# Mutating a nanobody against a Bacillales DUF1871 protein

The starting design is a nanobody that uses both its framework and its CDR loops to lie against a mostly helical face of a DUF1871 domain-containing protein from Bacillales. All structures and binding outcomes here are computational predictions, and none has been measured.

Target sequence: MEGSKMLNEKLREVINKWDPLGLGPGAYEVEVVDIIQAVHEIDDLKYLAKRIQFIYEFSFEESIPLPECQKVARRMLLLKETSPYAV

Starting nanobody: QWQLVESGGGLVQAGGSLRLSCTASGFDISNADVAWYRQTAGNEREWVAFIDTEDDEDYAKSVKGRFTISRDNAKNTVYLQMNSLKPEDTAVYYCATGTSSRESFPRQRYWGQGTPVTVSS

Predicted structure:
Amino acid sequence: MEGSKMLNEKLREVINKWDPLGLGPGAYEVEVVDIIQAVHEIDDLKYLAKRIQFIYEFSFEESIPLPECQKVARRMLLLKETSPYAV
Amino acid sequence: QWQLVESGGGLVQAGGSLRLSCTASGFDISNADVAWYRQTAGNEREWVAFIDTEDDEDYAKSVKGRFTISRDNAKNTVYLQMNSLKPEDTAVYYCATGTSSRESFPRQRYWGQGTPVTVSS
Repeated sequence: MEGSKMLNEKLREVINKWDPLGLGPGAYEVEVVDIIQAVHEIDDLKYLAKRIQFIYEFSFEESIPLPECQKVARRMLLLKETSPYAV
Repeated sequence: QWQLVESGGGLVQAGGSLRLSCTASGFDISNADVAWYRQTAGNEREWVAFIDTEDDEDYAKSVKGRFTISRDNAKNTVYLQMNSLKPEDTAVYYCATGTSSRESFPRQRYWGQGTPVTVSS
């Protein structure tokens, strides 16, 4: 069983539910892939939040406020730290 | 007609270097964020490096310190300098820009055709 696959599924759910631009289901498929990679690579909250902000700027040419990116980044880092397969 | 064209890929031995080019036509690369991705068969693409319109850059953990992204607006081109290459860097490399309308659904990034890189031991 692959713990990263289960974590990635939970991360996908968080990202899709967040829906920061109000575009609805399926609007962020490319961003989800990039964000999941970022969560696996980055442990620092501020660094991860800035990467998330960039991912949306890259796709949408819109800057999501950094505090909103920090809020979702914190949730995703908690999921990574508390994954059933990481303990 | 808007296009991105990658070039500079090839076969190289481990420890070697390659420089990839991403040349835009039909639009001005100075107004675009540009990213490099790579993909191996059967896997999702992996983000490698980016450069934004203010020339801020960042890298994937696996390439940081070995790869350098840069922009030459006069040539309408973004480069990826790849040093100290490893067999695990073997992939098709794509450049991309994210110029899409918020109202388009599903949205698509503009991608190049890809340039294959093979690193042998």

Numbering is sequential along each chain rather than by an antibody scheme, and residues are the nanobody's unless marked as the target's.

D33 and A35 in CDR1 rest against target F58, while F50 in CDR2 meets target F54. D58, also in CDR2, hydrogen-bonds to target Y47 and pairs with target R51. Framework Y37, W47 and K61 engage target D34, Q37 and E41, and the CDR3 arginines R102, R107 and R109 reach target E62, F60 and D34.

Each variant is built on the template, meaning the best design so far.

## Variant 1

A32→K and D33→I in CDR1, with G98→S in CDR3, are predicted to be advantageous. K32 adds a salt bridge to target E61, and S98 hydrogen-bonds to the same glutamate. Where the aspartate met only target F58, I33 also covers target F54 and E57, and a hydrocarbon plausibly suits this aromatic patch better. Framework K64 loses its hydrogen bond to target Y47. All three mutations enter the template, their individual contributions unknown.

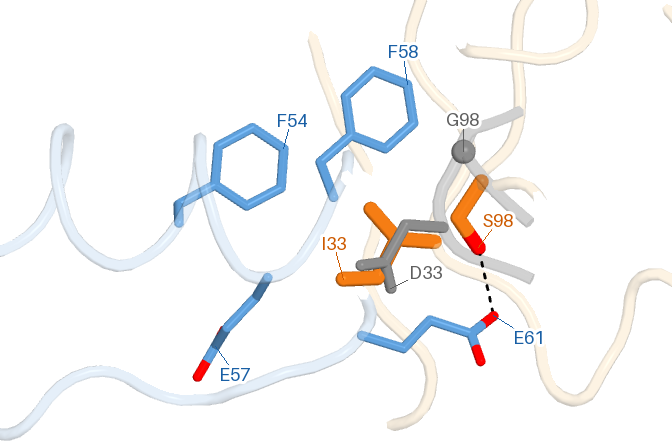
D33→I and G98→S beside target F54, E57, F58 and E61, with old side chains gray, new ones orange and target residues blue. Each close-up shows one of several predicted models, with close polar atoms joined by dashes; the text follows the consensus of the predictions, so the two can differ.

## Variant 2

With I33→P (CDR1), E54→R and D58→F (CDR2) and S100→K (CDR3), the nanobody is predicted to bind far worse. It cannot be placed reliably, so explanations rest on the old contacts. Phenylalanine cannot reproduce D58's salt bridge to target R51, and proline may distort CDR1 beside target F58.

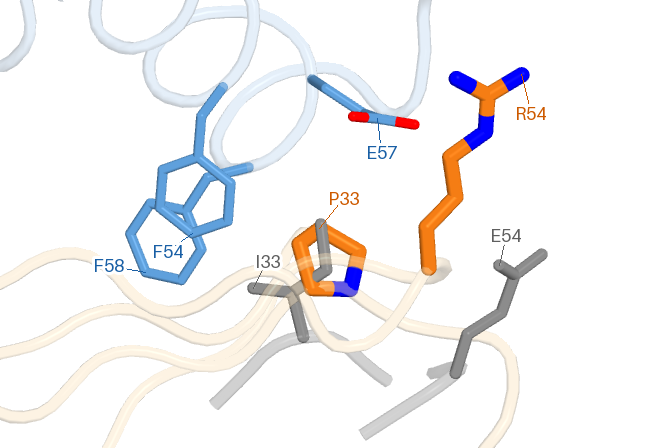
I33→P and E54→R, shown with target F54, E57 and F58.

## Variant 3

Combining D58→V with S98→Y, S100→N and R102→V in CDR3 is predicted to be very damaging, and no dependable binding mode emerges. Valine lacks the carboxylate that engaged target Y47 and R51, while tyrosine may be too large for the serine's spot beside target E61.

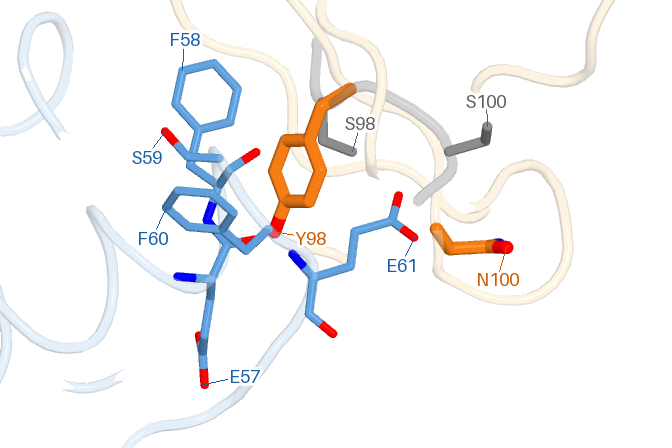
S98→Y and S100→N, overlaid on the earlier design's pose, near target E57 through E61.

## Variant 4

I33→V plus the CDR3 mutations T97→A, R102→Q and R109→Q is predicted to bind much worse, leaving the placement uncertain. R109 lay against target V30 and F58, hydrogen-bonded to target S59 and paired with target D34. A shorter, neutral glutamine may not span that site, though the other mutations could matter as much.

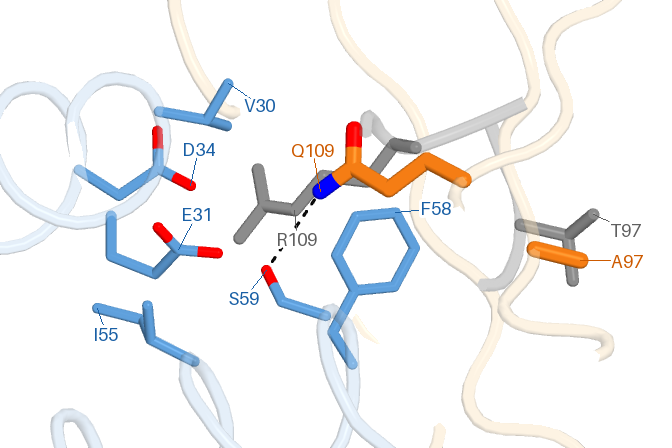
R109→Q and T97→A among target V30, D34, F58 and S59.

## Variant 5

Together, K32→F and D58→E are predicted to be severely damaging, with no trustworthy pose to inspect. Phenylalanine removes the charge that paired with target E61. Glutamate preserves the charge of D58, but its extra methylene could misalign it with target Y47 and R51.

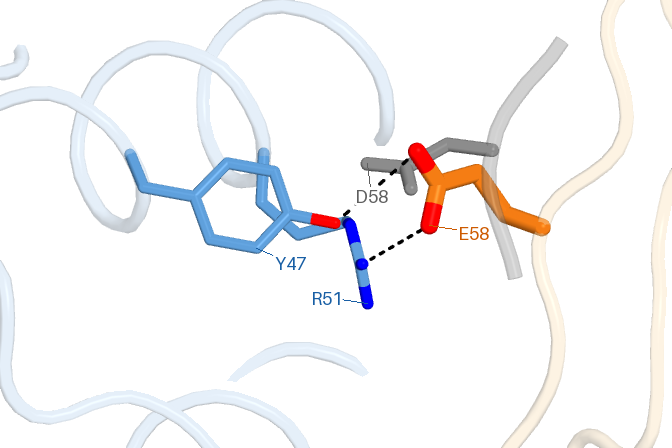
D58→E next to target Y47 and R51.

## Variant 6

The variant carrying I33→V and D58→P is predicted to bind worse. V33 keeps target F54 and F58 but no longer reaches target E57. P58 gives up target Y47 and only grazes target R51, and S98 loses its hydrogen bond to target E61. New hydrogen bonds, from W47 to target Q37 and from the binder's E57 backbone to target R51, apparently do not compensate.

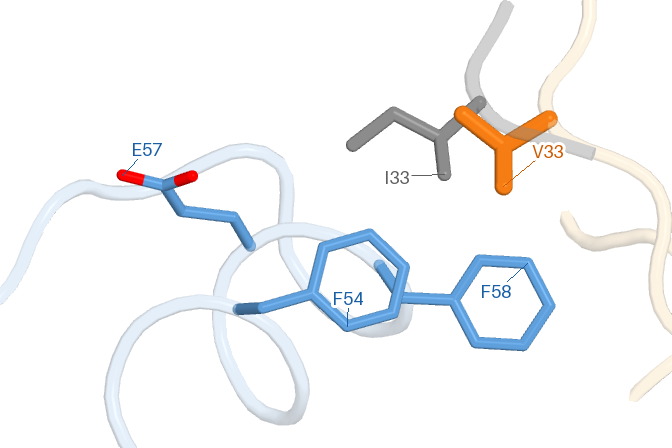
I33→V facing target F54, E57 and F58.

## Variant 7

K32→A, Y59→K (CDR2), S98→A and S100→D are predicted to be highly damaging. The complex is uncertain, but target E61 suggests a reason: the alanines remove its salt bridge and hydrogen bond partners, while D100 puts a like charge nearby.

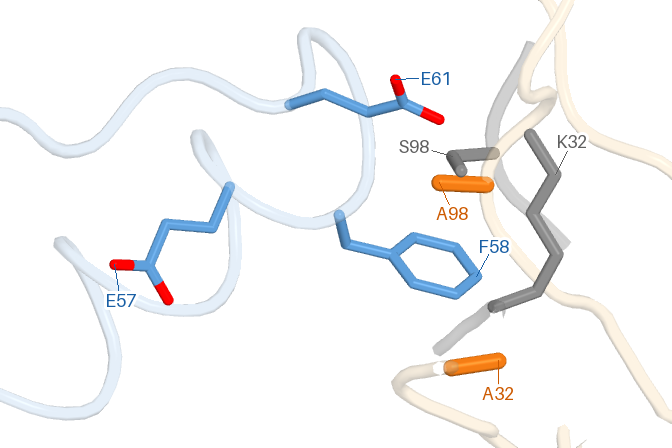
S98→A and K32→A around target E57, F58 and E61.

## Variant 8

Pairing I33→V with R102→I is predicted to be damaging. Binder position 102 has no lasting contact in either the template or the variant, whereas V33 retains only target F58, losing target F54 and E57. Isoleucine's extra carbon is the likelier explanation, although it is not tested alone.

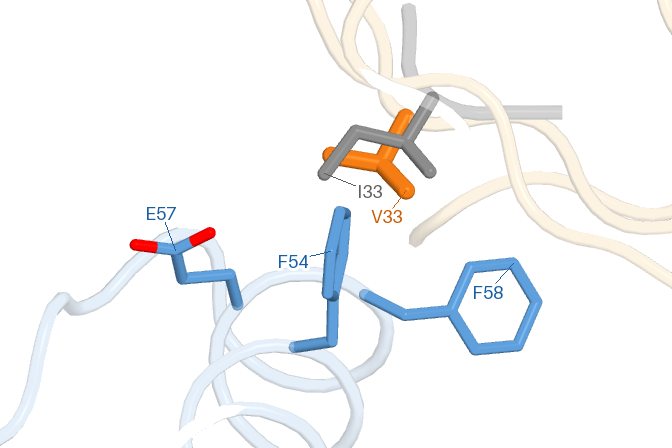
I33→V with target F54, E57 and F58.

## Variant 9

Given I33→L, S98→N, R102→A and R109→Y, the design is predicted to bind worse. L33 misses target F54, N98 turns from target E61 toward target F58 and S59, and K32 loses its salt bridge. Y109 keeps the arginine's packing and hydrogen bond but cannot form an ion pair with target D34. These losses seem to outweigh R107's new bonds to target A27 and E31.

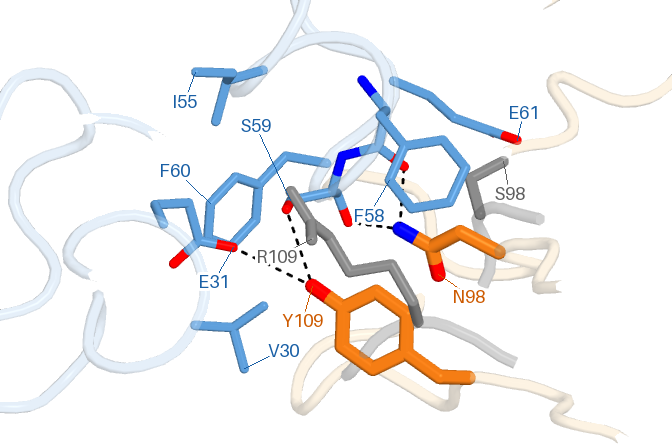
R109→Y and S98→N near target V30, F58, S59 and E61.

## Variant 10

In CDR3, A96→M and T99→K are predicted to be strongly damaging, and the nanobody finds no convincing position. A96 only brushed target F58, and T99 skimmed target S59 and E61. Longer side chains may not fit, but such light contacts do not settle the cause.

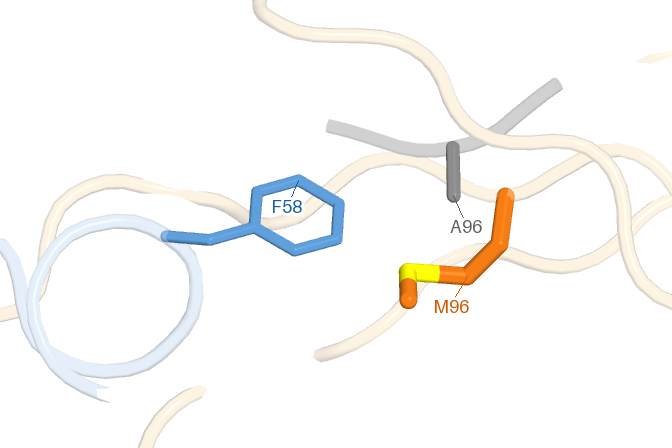
A96→M beside target F58.

## Variant 11

A CDR3 bearing T97→R, S98→I, R102→Y and R109→Y is predicted to bind worse. I98 lies against target F58, S59 and E61 but has no hydroxyl to offer the glutamate. Y109 hydrogen-bonds to target E31 in place of the arginine's bonds to target D34 and S59. R97 and Y102 add little contact, so the lost polar interactions may be responsible.

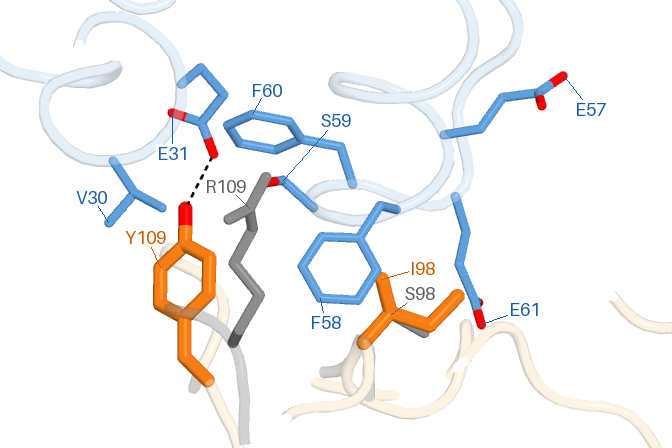
R109→Y and S98→I alongside target V30, E31, F58, S59 and E61.

## Variant 12

D52→N, E54→G and E57→T in CDR2, with R107→Y in CDR3, are predicted to be advantageous. R107 touched only target F60. Y107 keeps that contact, spreads onto target S59 and E31, and hydrogen-bonds to the latter. N52 picks up target F54 as I33 releases it, and S98 trades its hydrogen bond to target E61 for contact with target S59. Removing acidic side chains may also ease repulsion from this acidic surface. This becomes the template.

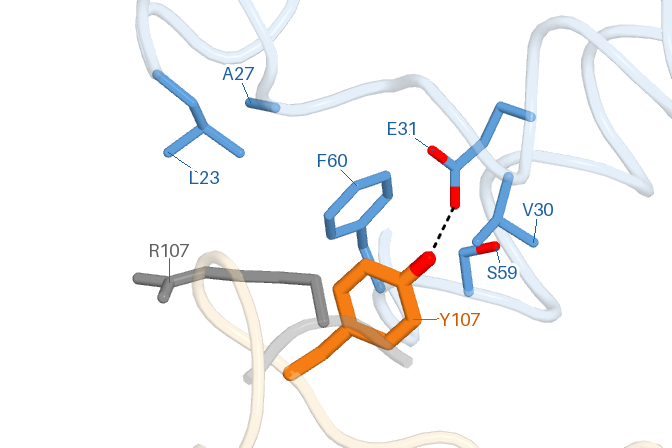
R107→Y surrounded by target V30, E31, S59 and F60.

## Variant 13

Introducing D58→G and Y59→F in CDR2 with F105→Y and Y107→L in CDR3 is predicted to be very damaging, and the pose becomes unreliable. Glycine offers target Y47 and R51 no side chain, and leucine cannot replace Y107's hydrogen bond to target E31. Either loss could contribute, as could altering F105, which rested on target A27.

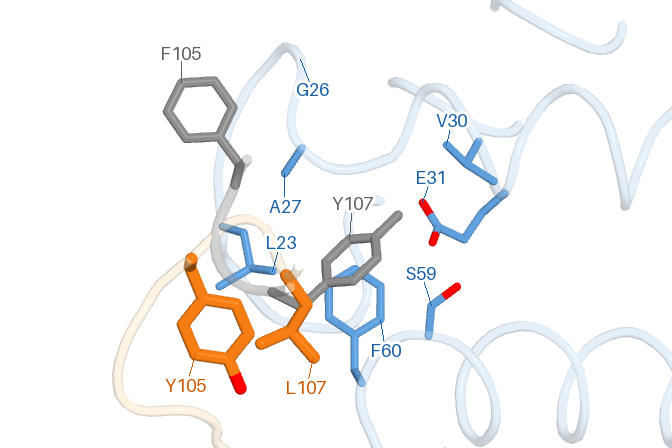
Y107→L and F105→Y near target A27, E31, S59 and F60.

## Variant 14

The nanobody with F50→T, N52→V and T97→K is predicted to bind worse. Little changes locally: T50 drops a faint contact with target R51, V52 still meets target F54, and K97 still grazes target F58. Elsewhere, S98 regains its hydrogen bond to target E61, but Y107 disengages from target E31, so the cost may be indirect.

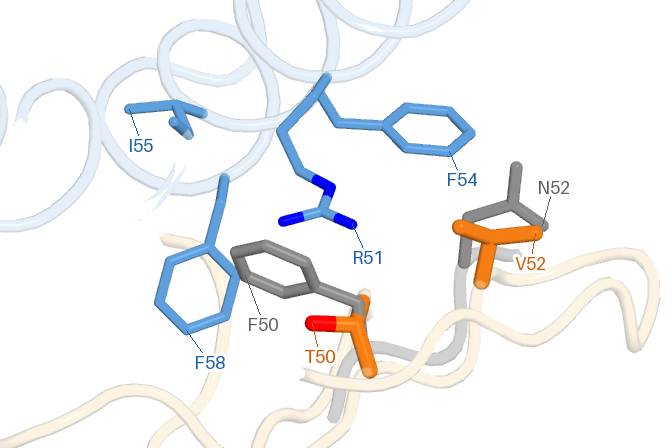
F50→T and N52→V opposite target R51, F54, I55 and F58.

## Variant 15

With I29→V in CDR1 and T99→R in CDR3, the design is predicted to bind better, and both mutations are kept. T99 lightly touched target E61, and neither new residue holds a steady contact, so the contacts do not explain the gain. Longer-range attraction between arginine and the acidic target is one possibility.

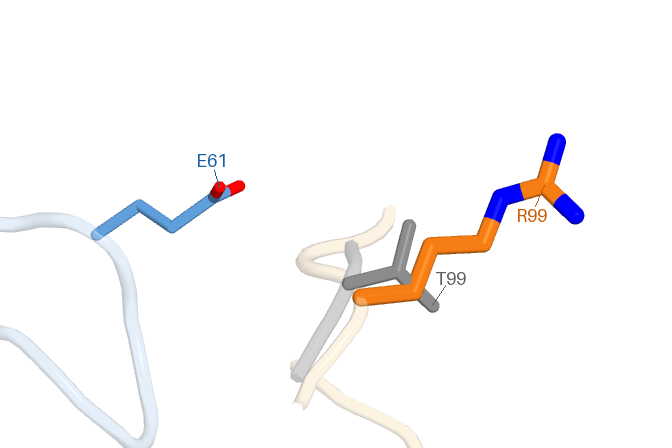
T99→R with target E61.

## Variant 16

D28→T in CDR1, with S101→D, S104→T and Q108→Y in CDR3, is predicted to be advantageous and gives the next template. None of these positions consistently touches the target before or after, and P106 loses contact with target L23. The contacts leave the benefit unexplained, though loop shape could be involved.

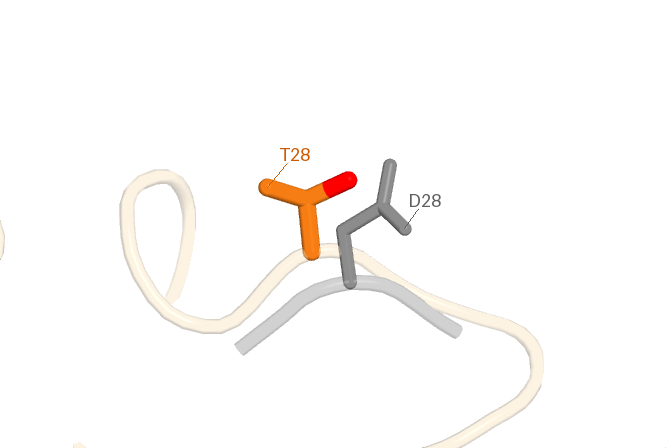
D28→T, with no target residue close enough to draw.

## Variant 17

F50→M, S98→A, S100→G and Y107→F yield a variant predicted to bind far worse. In the template, S98 and S100 now hydrogen-bond to the backbone of target F58 and F60. Both bonds disappear, and G100 loses touch with the target altogether. F107 keeps target F60 but lets go of target E31 and S59. M50 adds contact with target F58, and R109 recovers a lapsed salt bridge to target D34, yet the CDR3 losses appear to dominate.

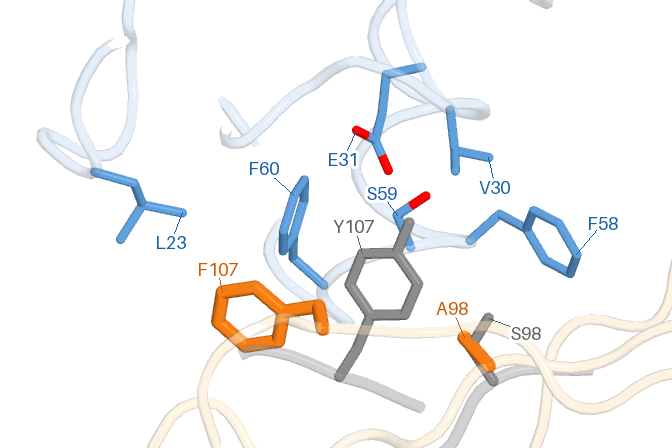
Y107→F and S98→A beside target E31, F58, S59 and F60.

## Variant 18

Y59→E together with A96→L, T97→F and S98→Y is predicted to be severely damaging, with no credible docking arrangement. Consecutive small CDR3 residues become bulky next to target F58, probably crowding it and disrupting the serine's hydrogen bond to its backbone.

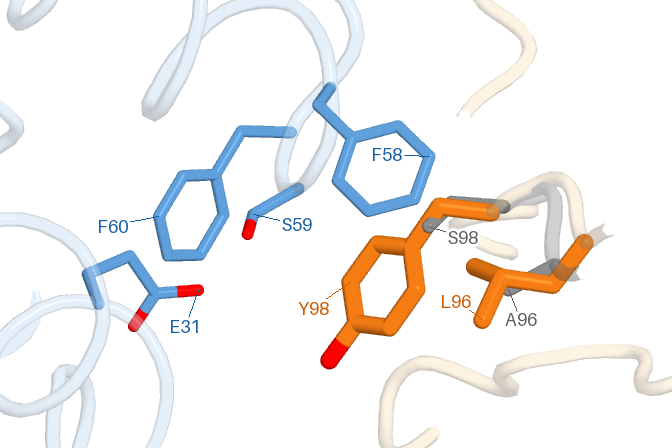
S98→Y and A96→L with target E31, F58, S59 and F60.

## Variant 19

After T97→L and Y107→H, the nanobody is predicted to bind much worse. L97 grazes target F58 just as threonine did. The shorter H107 loses the hydrogen bond to target E31 and only skims the tyrosine's site, making it the likelier cause. P106 also leaves target F60, and S100 loses its backbone bond to target E61. Added salt bridges from R102 and R109 to target E62 and D34 do not rescue the variant.

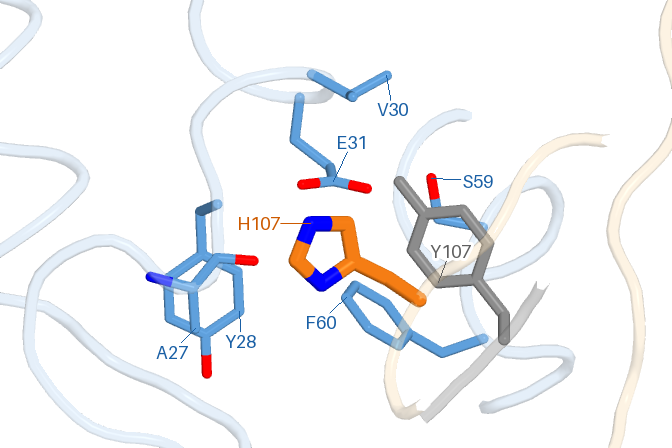
Y107→H among target A27, V30, E31, S59 and F60.

## The resulting design and what the predictions favor

The overall best is variant 16, which also carries the mutations of variants 1, 12 and 15. It is predicted to bind far better than the start, with a confidently modelled interface.

Final nanobody: QWQLVESGGGLVQAGGSLRLSCTASGFTVSNKIVAWYRQTAGNEREWVAFINTGDDTDYAKSVKGRFTISRDNAKNTVYLQMNSLKPEDTAVYYCATSRSDRETFPYYRYWGQGTPVTVSS

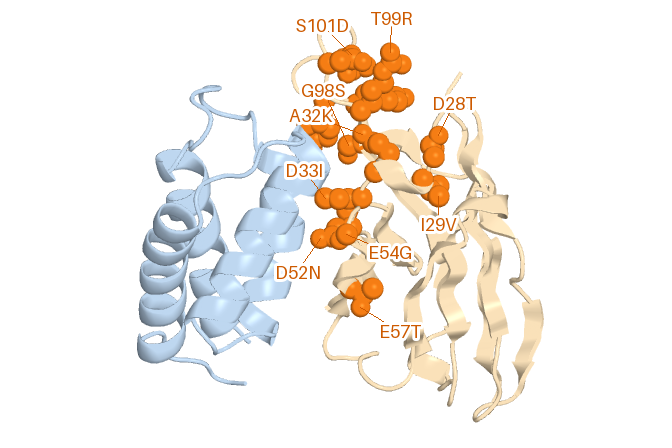
The whole final complex, with the target pale blue, the nanobody pale orange and side chains that differ from the start as orange spheres.

The predictions favor hydrophobic cover over target F54 and F58, supplied by I33, A35, Y37 and F50. Around it they favor matched polar groups: K32 for target E61, D58 for target Y47 and R51, and R109 for target S59. Framework Y37, W47 and K61 hydrogen-bond to target D34, Q37 and E41, although no mutation tests them.

In CDR3, the preferred side chains carry hydroxyls. Small serines at 98 and 100 bond to the target's backbone, and tyrosine at 107 spans target E31, S59 and F60.

Because mutations always come in groups, the cautions are inferences. Every variant that replaces I33, D58, S98, Y107 or R109, or enlarges A96 or T97, is predicted to bind worse. The predictions favor keeping those residues, avoiding bulk at the start of CDR3, and preserving that loop's close-fitting hydrogen bonds rather than trading them for extra salt bridges.